Mutating a minibinder against methylthioribose-1-phosphate isomerase

The target was methylthioribose-1-phosphate isomerase, a methionine salvage enzyme, here a bilaterian sequence that may cover only one domain. The site consisted of several beta strands with their neighboring helices and loops.

Target sequence: MICVAAQAEHVYCTETRPYNQGARLTAYELVHEKIPATLVCDSMVAALMRSRNISSVVVGADRVAANGDTANKIGTYQIAVVARHHGVPFYVAAPFTSIDFHIPSGDHIVIEERPDKEMTHIGDHQIAAPGIACWNPAFDVTPASLITGIITELGVYKPSELIKHANTLTFESAS

Starting binder, 65 residues: GSSKLFITLFKAFKIMFKYGIEAVMIQSKDKEEGEKMMIMILMILLKMRKEKKEKRRKRRRRRRR

Predicted structure:
Amino acid sequence: MICVAAQAEHVYCTETRPYNQGARLTAYELVHEKIPATLVCDSMVAALMRSRNISSVVVGADRVAANGDTANKIGTYQIAVVARHHGVPFYVAAPFTSIDFHIPSGDHIVIEERPDKEMTHIGDHQIAAPGIACWNPAFDVTPASLITGIITELGVYKPSELIKHANTLTFESAS
Amino acid sequence: GSSKLFITLFKAFKIMFKYGIEAVMIQSKDKEEGEKMMIMILMILLKMRKEKKEKRRKRRRRRRR
């Protein structure tokens, strides 16, 4: 019994501002299932990694370029930088269909900008000064050099190894 | 021990897959064991998602025929 308790895991997830509907829904289910988890604000990640024994980070991907550069929800790049600073391994979990070998690097990924209202309002309540200019990119790009590995249904690959498997991975994902 | 860790992480990642994985930071007492188990669980969940999509694609083809 004591050995089991000593090996207990804890999971930390971010709210993902400004449009954090998914993280809020995730937190409700984690509580309902009584999983040991804590929600933190996006701005608290560095403090978290300094104060807690975080062993690894995993993020999803909207798109992975051939060199392993990864586009994901805004805030992902910042977490990768903080993880590198604290010596924490940083993994991308992506289905093979999210890897696009026609895109050589993240520089070629077009980043959607979203409406200012997501930043200036909570619901219908305006919290920012009218007329303030906003910058609201939906995604950011994490450089391959900050990524420990890319976890797919076919295997775990270093970013530098993706191109070697382009034909094999493409054939495995064909319908 | 390890089976309780596996069940806990499996449940957590399954929930997170449902809403998309945005960012998950994992605390474990044994860093190497925790990292390996995370990788194993995520590969399993990605395989299950692929198999589920293949079954839904087959059912839709059958219904349209």
């Amino acid at each position: 019994m004591i050995c089991v308790a000593a090996q207990a895991e804890h999971v930390y997830c971010t709210e993902t501002r400004p449009y954090n509907q998914g993280a809020r829904l995730t937190a409700y289910e984690l509580v309902h299932e009584k999983i040991p988890a804590t929600l933190v604000c996006d701005s608290m990640v560095a403090a978290l990694m300094r104060s807690r024994n975080i062993s690894s980070v995993v993020v999803g991907a909207d798109r992975v370029a051939a060199n392993g550069d990864t586009a994901n929800k805004i805030g992902t790049y910042q977490i990768a930088v903080v993880a590198r600073h604290h010596g924490v391994p940083f993994y991308v979990a992506a289905p093979f269909t999210s890897i696009d070998f026609h895109i050589p690097s993240g520089d070629h990924i077009v980043i959607e900008e979203r409406p200012d209202k997501e930043m200036t309002h909570i619901g219908d309540h305006q919290i920012a000064a009218p007329g303030i200019a906003c910058w609201n990119p939906a995604f950011d790009v994490t450089p391959a050099s900050l990524i420990t590995g890319i976890i797919t249904e076919l295997g775990v690959y270093k970013p530098s190894e993706l191109i070697k498997h382009a034909n094999t991975l493409t054939f495995e994902s064909a319908s | 021990g390890s089976s309780k860790l596996f069940i806990t992480l499996f449940k957590a990642f399954k929930i997170m897959f449902k809403y998309g994985i945005e960012a998950v930071m994992i605390q474990s007492k044994d860093k190497e064991e925790g990292e390996k188990m995370m990788i194993m669980i995520l590969m399993i969940l990605l395989k299950m998602r692929k198999e589920k999509k293949e079954k839904r694609r087959k059912r839709r083809r059958r219904r349209r025929r």

The binder began with its first helix against target Glu29 and Ile35, a short strand hydrogen bonded to the target strands carrying Tyr12 and Val58, and its second helix across target Tyr91 and Ile151. Every structure and outcome here came from computational prediction, and nothing was measured in an assay. Each round mutated the best design so far, called the parent, and was compared with it. Mutations always refer to the binder.

Round 1 tried M25S/L42Y, which scored level with the parent and was not kept. In the binder's strand, Met25 had packed on target Tyr12, Val45, Leu48, Met49, Ile54 and Val57. The small, polar serine retained only the Ile54 contact and the backbone hydrogen bond to Tyr12. In the second helix, Tyr42 met the same target residues as leucine had: Val58, Ala93 and Ile151. The backbone pairing may have mattered more at position 25 than the packing, though the mutations could also have offset each other.

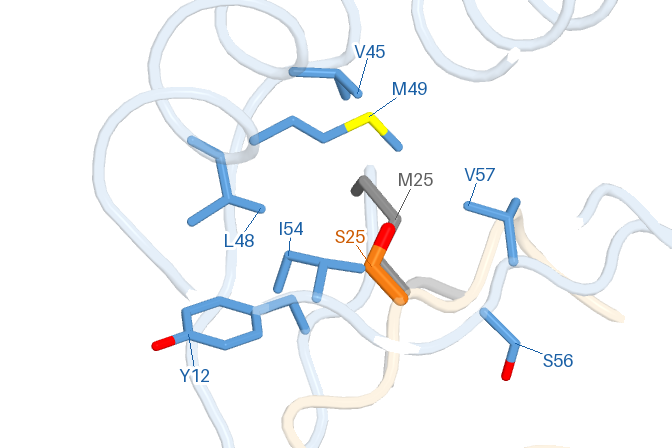
M25S, with the old side chain in gray, the new one in orange, and target residues including Tyr12, Val45 and Ile54 in blue. Here and below, any dashes link polar atoms that lie close in one sampled model; the discussion ignores those that don't recur across predictions.

In round 2, I15V left the modelled interaction essentially unchanged, and the parent stayed. The shorter side chain, in the first helix, still touched target Glu29 and Leu30 and exchanged Glu33 for Thr26, apparently an even trade.

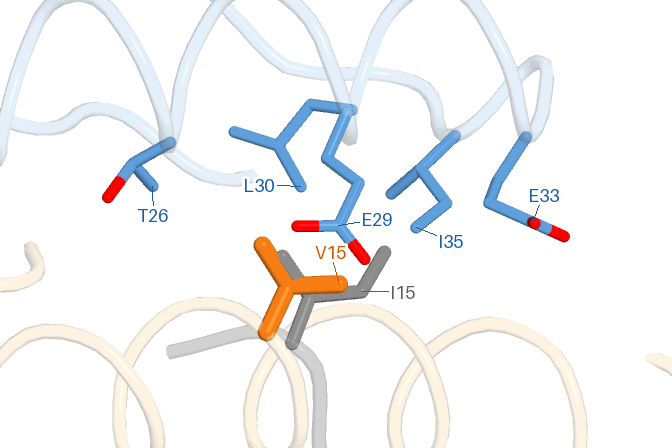
I15V beside target Thr26, Glu29, Leu30 and Glu33.

Round 3 brought L5F/I15M, which was predicted to strengthen binding and became the parent. Near the start of the first helix, Leu5 had touched only target Glu9, whereas Phe5 also lay against His10 and Val11. Binder Thr8 and Leu9 picked up target Val11 too, although binder Lys18 lost its salt bridge to target Glu29. Met15 contacted the same residues as the neutral valine had. That suggests the broad phenyl ring supplied the gain, but neither mutation was tested alone.

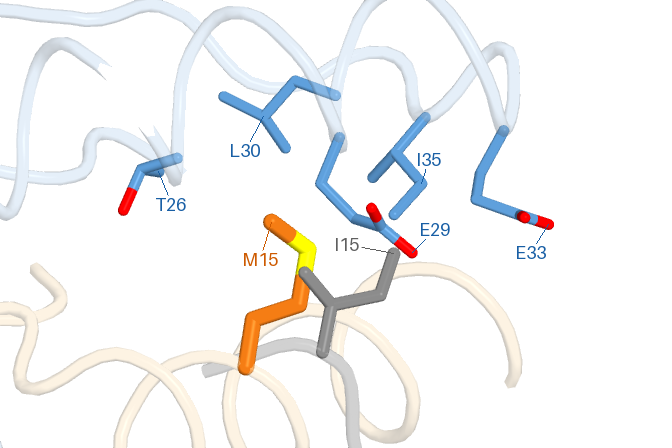
I15M near target Thr26, Glu29, Leu30 and Ile35.

K50R, in round 4, made no appreciable difference to the prediction and was dropped. In the second helix, Lys50 had packed on target Glu153 and formed a salt bridge with Glu172. Arginine preserved that bridge while packing on Phe96 and Glu172 instead, so either positive side chain seemed to serve.

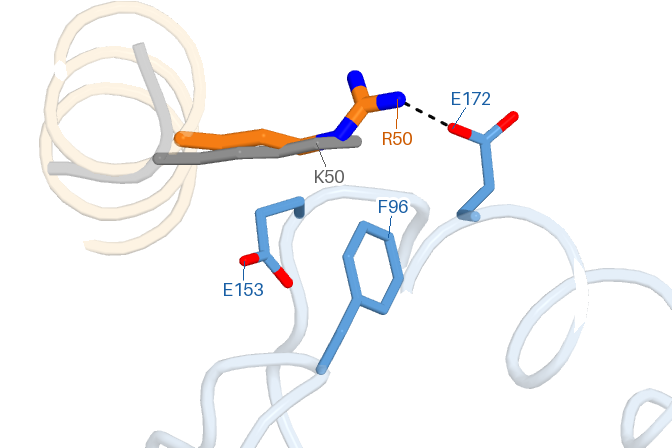
K50R with target Phe96, Glu153 and Glu172.

Round 5 reversed a charge with K29E, which scored about the same as the parent and was not adopted. This residue, in the loop after the binder's strand, kept its backbone hydrogen bond to target Ala8 but stopped packing on Glu9. Placing a negative charge near Glu9 had no evident cost, perhaps because a loop leaves room to ease the repulsion.

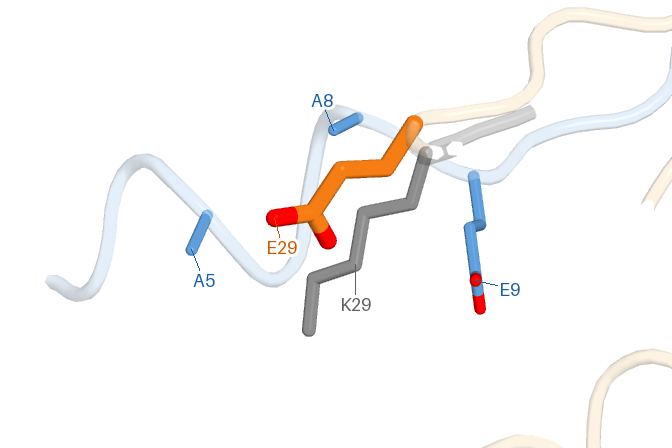
K29E next to target Ala5, Ala8 and Glu9.

With G20K/K29F in round 6, the modelled interaction got weaker, and the pair was discarded. In the loop before the binder's strand, Gly20 had only grazed target Lys73, and lysine did no more than graze Gln21. Phe29 packed on target Gln7 and Glu9 but lacked the backbone bond to Ala8 that lysine and glutamate had both made. Losing that bond or the glycine's flexibility could explain the result.

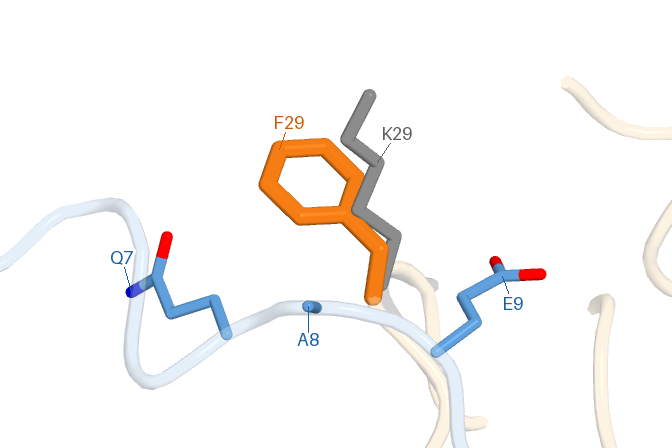
K29F among target Gln7, Ala8 and Glu9.

Round 7 tested I26Q, which scored far below the parent and was rejected. Ile26, in the binder's strand, had made backbone hydrogen bonds with target Ser55 and Ser56. The variant could not be placed on the target with confidence, so its contacts are unknown. Glutamine has the same backbone groups, which suggests that isoleucine's hydrophobic, beta-branched side chain had helped hold the strand in position.

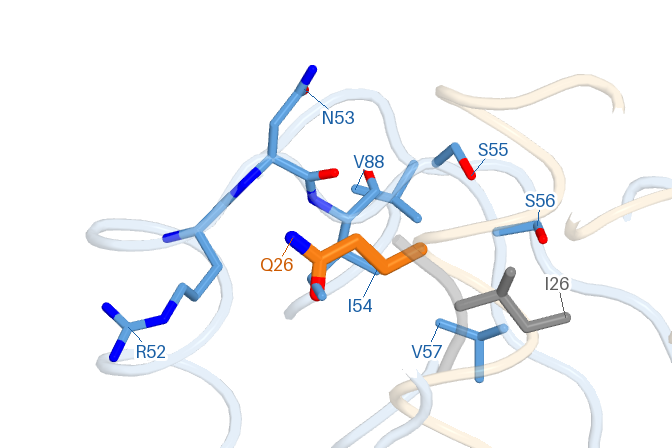
I26Q laid onto the earlier design's pose, near target Ile54, Ser55, Ser56 and Val57.

Q27M/L46Y followed in round 8 and was computed to be strongly unfavorable, leaving the parent in place. At the end of the strand, Met27 kept the backbone pairing with target His10 and packed on Tyr12, Arg52 and Asn53, but could not replace glutamine's side-chain hydrogen bond to the Gln7 backbone. In the second helix, Tyr46 retained leucine's contacts with target Pro95, Thr152 and Glu153 and hydrogen bonded to the backbone of Ala93 and Ala94. Meanwhile binder Phe5 lost target His10, and binder Thr8 lost Val11 and Pro36. The new contacts may have come at the first helix's expense, though either mutation could have been responsible.

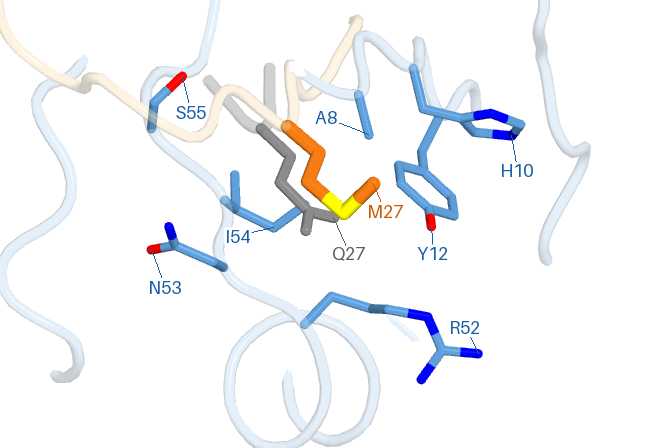
Q27M with target His10, Tyr12, Arg52 and Asn53.

Round 9 combined M25I/L42Y, which was predicted to weaken binding sharply and was set aside. Ile25 kept the backbone bond to target Tyr12 and packed on Val45, Leu48, Ile54 and Val57, while Tyr42 again had leucine's partners. Farther away, binder Phe5 lost target His10, and binder Thr8 and Leu9 lost Val11. The local contacts do not explain so large a drop. Tyr42 had been tolerated alongside Ser25 in the starting design, so its effect may depend on the surrounding sequence.

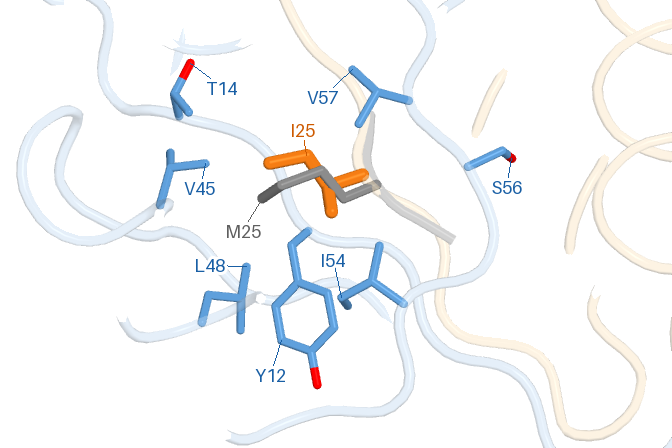
M25I among target Tyr12, Val45, Leu48, Ile54 and Val57.

In round 10, L42F alone made the modelled interaction much weaker and was not kept. Phenylalanine touched target Val58, Ala93 and Ile151 just as leucine had, but binder Thr8 left target Val11 and Pro36, and binder Lys11 left Ile35. In this parent, a rigid ring may have shifted how the helices sat without finding any new partner. That also casts suspicion on Tyr42 in round 9.

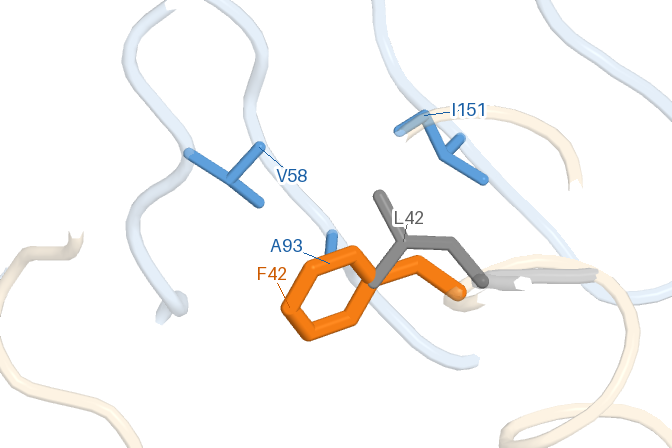
L42F against target Val58, Ala93 and Ile151.

Round 11 introduced F5I/E35V, and the variant fell far below the parent, which was retained. Ile5 made no consistent contact where phenylalanine had covered target Glu9, His10 and Val11. In the second helix, Val35 still packed on target Tyr91 but could not accept its hydrogen bond as glutamate had. Both losses are plausible causes, and their shares cannot be separated.

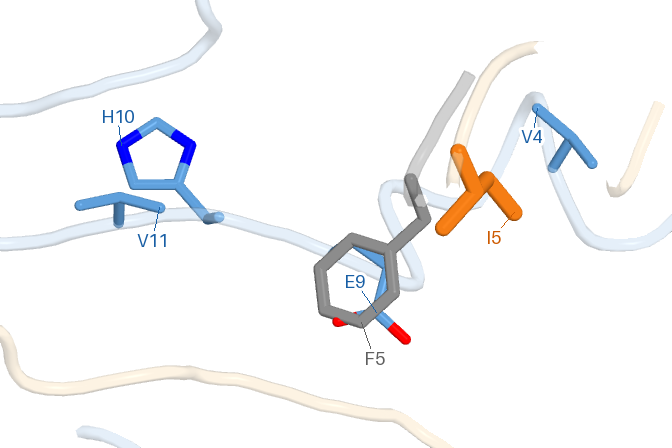
F5I near target Glu9, His10 and Val11.

E22Q, in round 12, was computed to be favorable and became the parent. In the loop entering the binder's strand, Glu22 had hydrogen bonded to target Thr16 and the Thr76 backbone, but sat close to the negatively charged Asp42. Gln22 instead hydrogen bonded to target Thr14 and the Ile74 backbone and packed on Lys73. The neutral amide probably relieved the repulsion while keeping a similar size and adding the ability to donate hydrogen bonds.

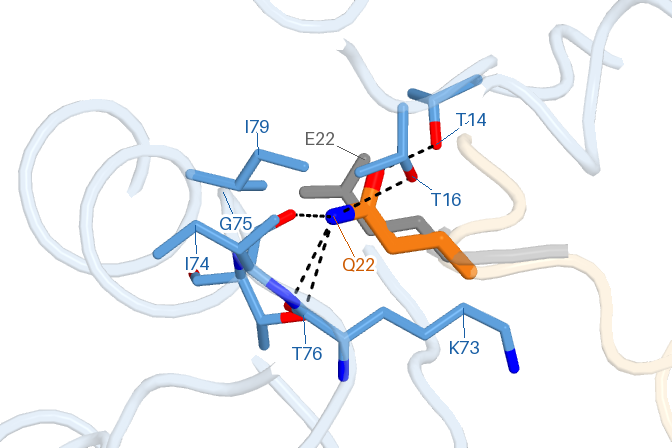
E22Q with target Thr14, Thr16, Lys73, Ile74 and Thr76.

Round 13 tried G20Y, which was expected to hurt binding and was dropped. In this parent, Gly20 made a backbone hydrogen bond to target Lys73. Tyr20 instead packed on target Leu25 and Glu29 and made a backbone bond to Thr26, while binder Tyr19 lost Glu29 and binder Ile21 lost Thr26. The ring seems to have displaced its neighbors. Together with round 6, this suggested that the loop suited a small, flexible residue here.

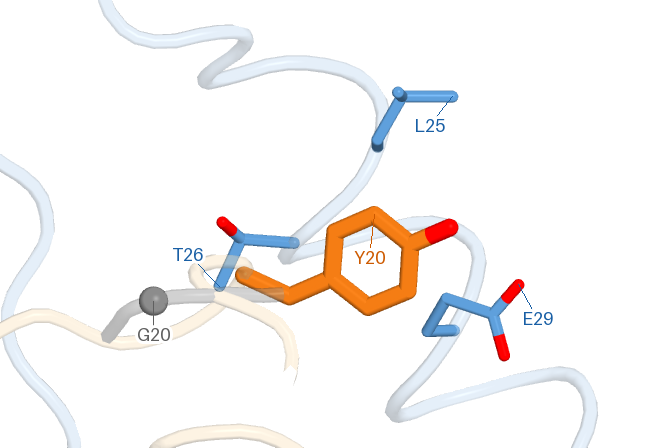
G20Y near target Leu25, Thr26 and Glu29, with the old binder laid onto the new pose.

For round 14 the mutations were Q22R/M25Y, which scored below the parent and were not carried forward. Arg22 formed a salt bridge with target Asp42 and hydrogen bonded to Thr16 and the Glu15 backbone, giving up glutamine's bonds to Thr14 and Ile74. Tyr25 kept methionine's contacts, extended to target Cys13, Met49, Ile54 and Ile79, and hydrogen bonded to Thr14. Binder Ala23, however, stopped packing on Thr14. The contacts look attractive, and crowding by two large side chains is only a possible explanation.

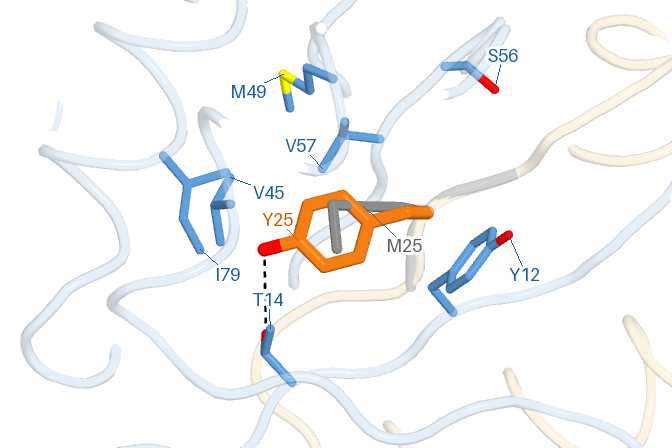
M25Y among target Tyr12, Thr14, Val45, Met49 and Ile79.

Round 15 tested A23L, which weakened the modelled interaction and was discarded. At the start of the binder's strand, Ala23 had packed on target Thr14 and hydrogen bonded to it through the backbone. Leucine added packing on Val57, Val59 and Ile79, but those bonds disappeared, as did the ones from binder Gln22 to Thr14 and binder Gly20 to Lys73. The extra bulk probably pushed this end of the strand out of position.

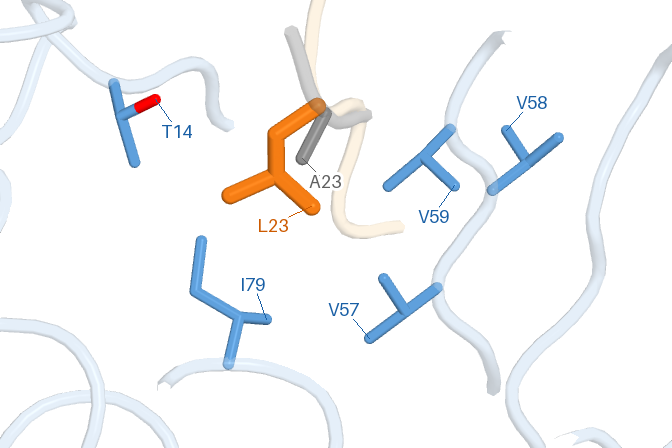
A23L with target Thr14, Val57, Val59 and Ile79.

In round 16, M15L/M25I was computed to be roughly neutral, so the parent stayed. Leu15 kept the contact with target Glu29 and added Ile35. Ile25 preserved methionine's packing and the backbone bond to target Tyr12, and added Ile54. Isoleucine was therefore acceptable in this setting, which again points to Tyr42, or the combination, in round 9.

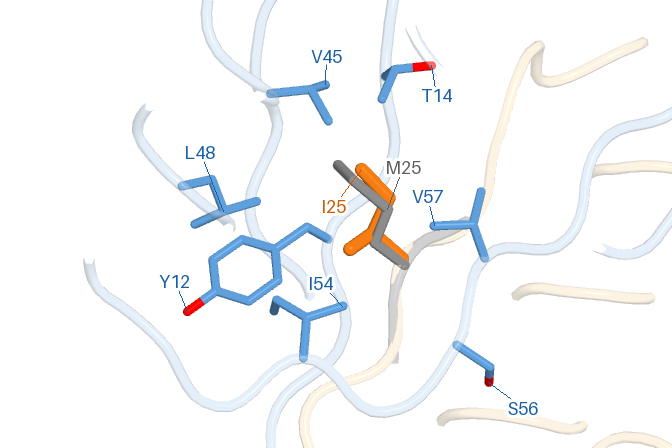
M25I beside target Tyr12, Thr14, Val45, Leu48 and Val57.

The best design overall was the one from round 12, carrying L5F/I15M/E22Q. It scored far above the starting binder, and its interface was predicted with confidence.

Final binder: GSSKFFITLFKAFKMMFKYGIQAVMIQSKDKEEGEKMMIMILMILLKMRKEKKEKRRKRRRRRRR

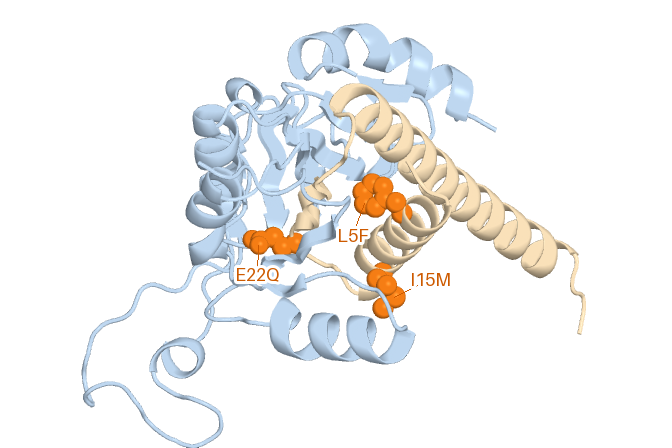
The whole final complex, with the target in pale blue, the binder in pale orange and the side chains that differ from the start as orange spheres.

For this target, the predictions favor a binder strand at positions 23 to 27 that pairs with target His10, Tyr12 and Thr14 on one side and Ser55, Ser56 and Val58 on the other. Binder position 23 did better small and position 26 hydrophobic and branched. The preceding loop did best with glycine at 20 and a neutral amide at 22, where the acidic target Asp42 lies nearby.

In the binder's helices, the predictions favor leucine at 42 against target Val58, Ala93 and Ile151. Paired mutations gave less certain support for Phe5 over target Glu9 to Val11, Glu35 hydrogen bonded to target Tyr91, Leu46 by target Pro95, and Gln27 at the end of the strand. There was more freedom at binder position 15 among aliphatic side chains, at 25 among methionine, isoleucine and serine, at 29 between lysine and glutamate, and at 50 between lysine and arginine. The predictions argue against bulk at 20 and 23, glutamine at 26, and an aromatic ring at 42 in the improved design. New packing generally failed to pay when it came with the loss of established hydrogen bonds or of the first helix's contacts.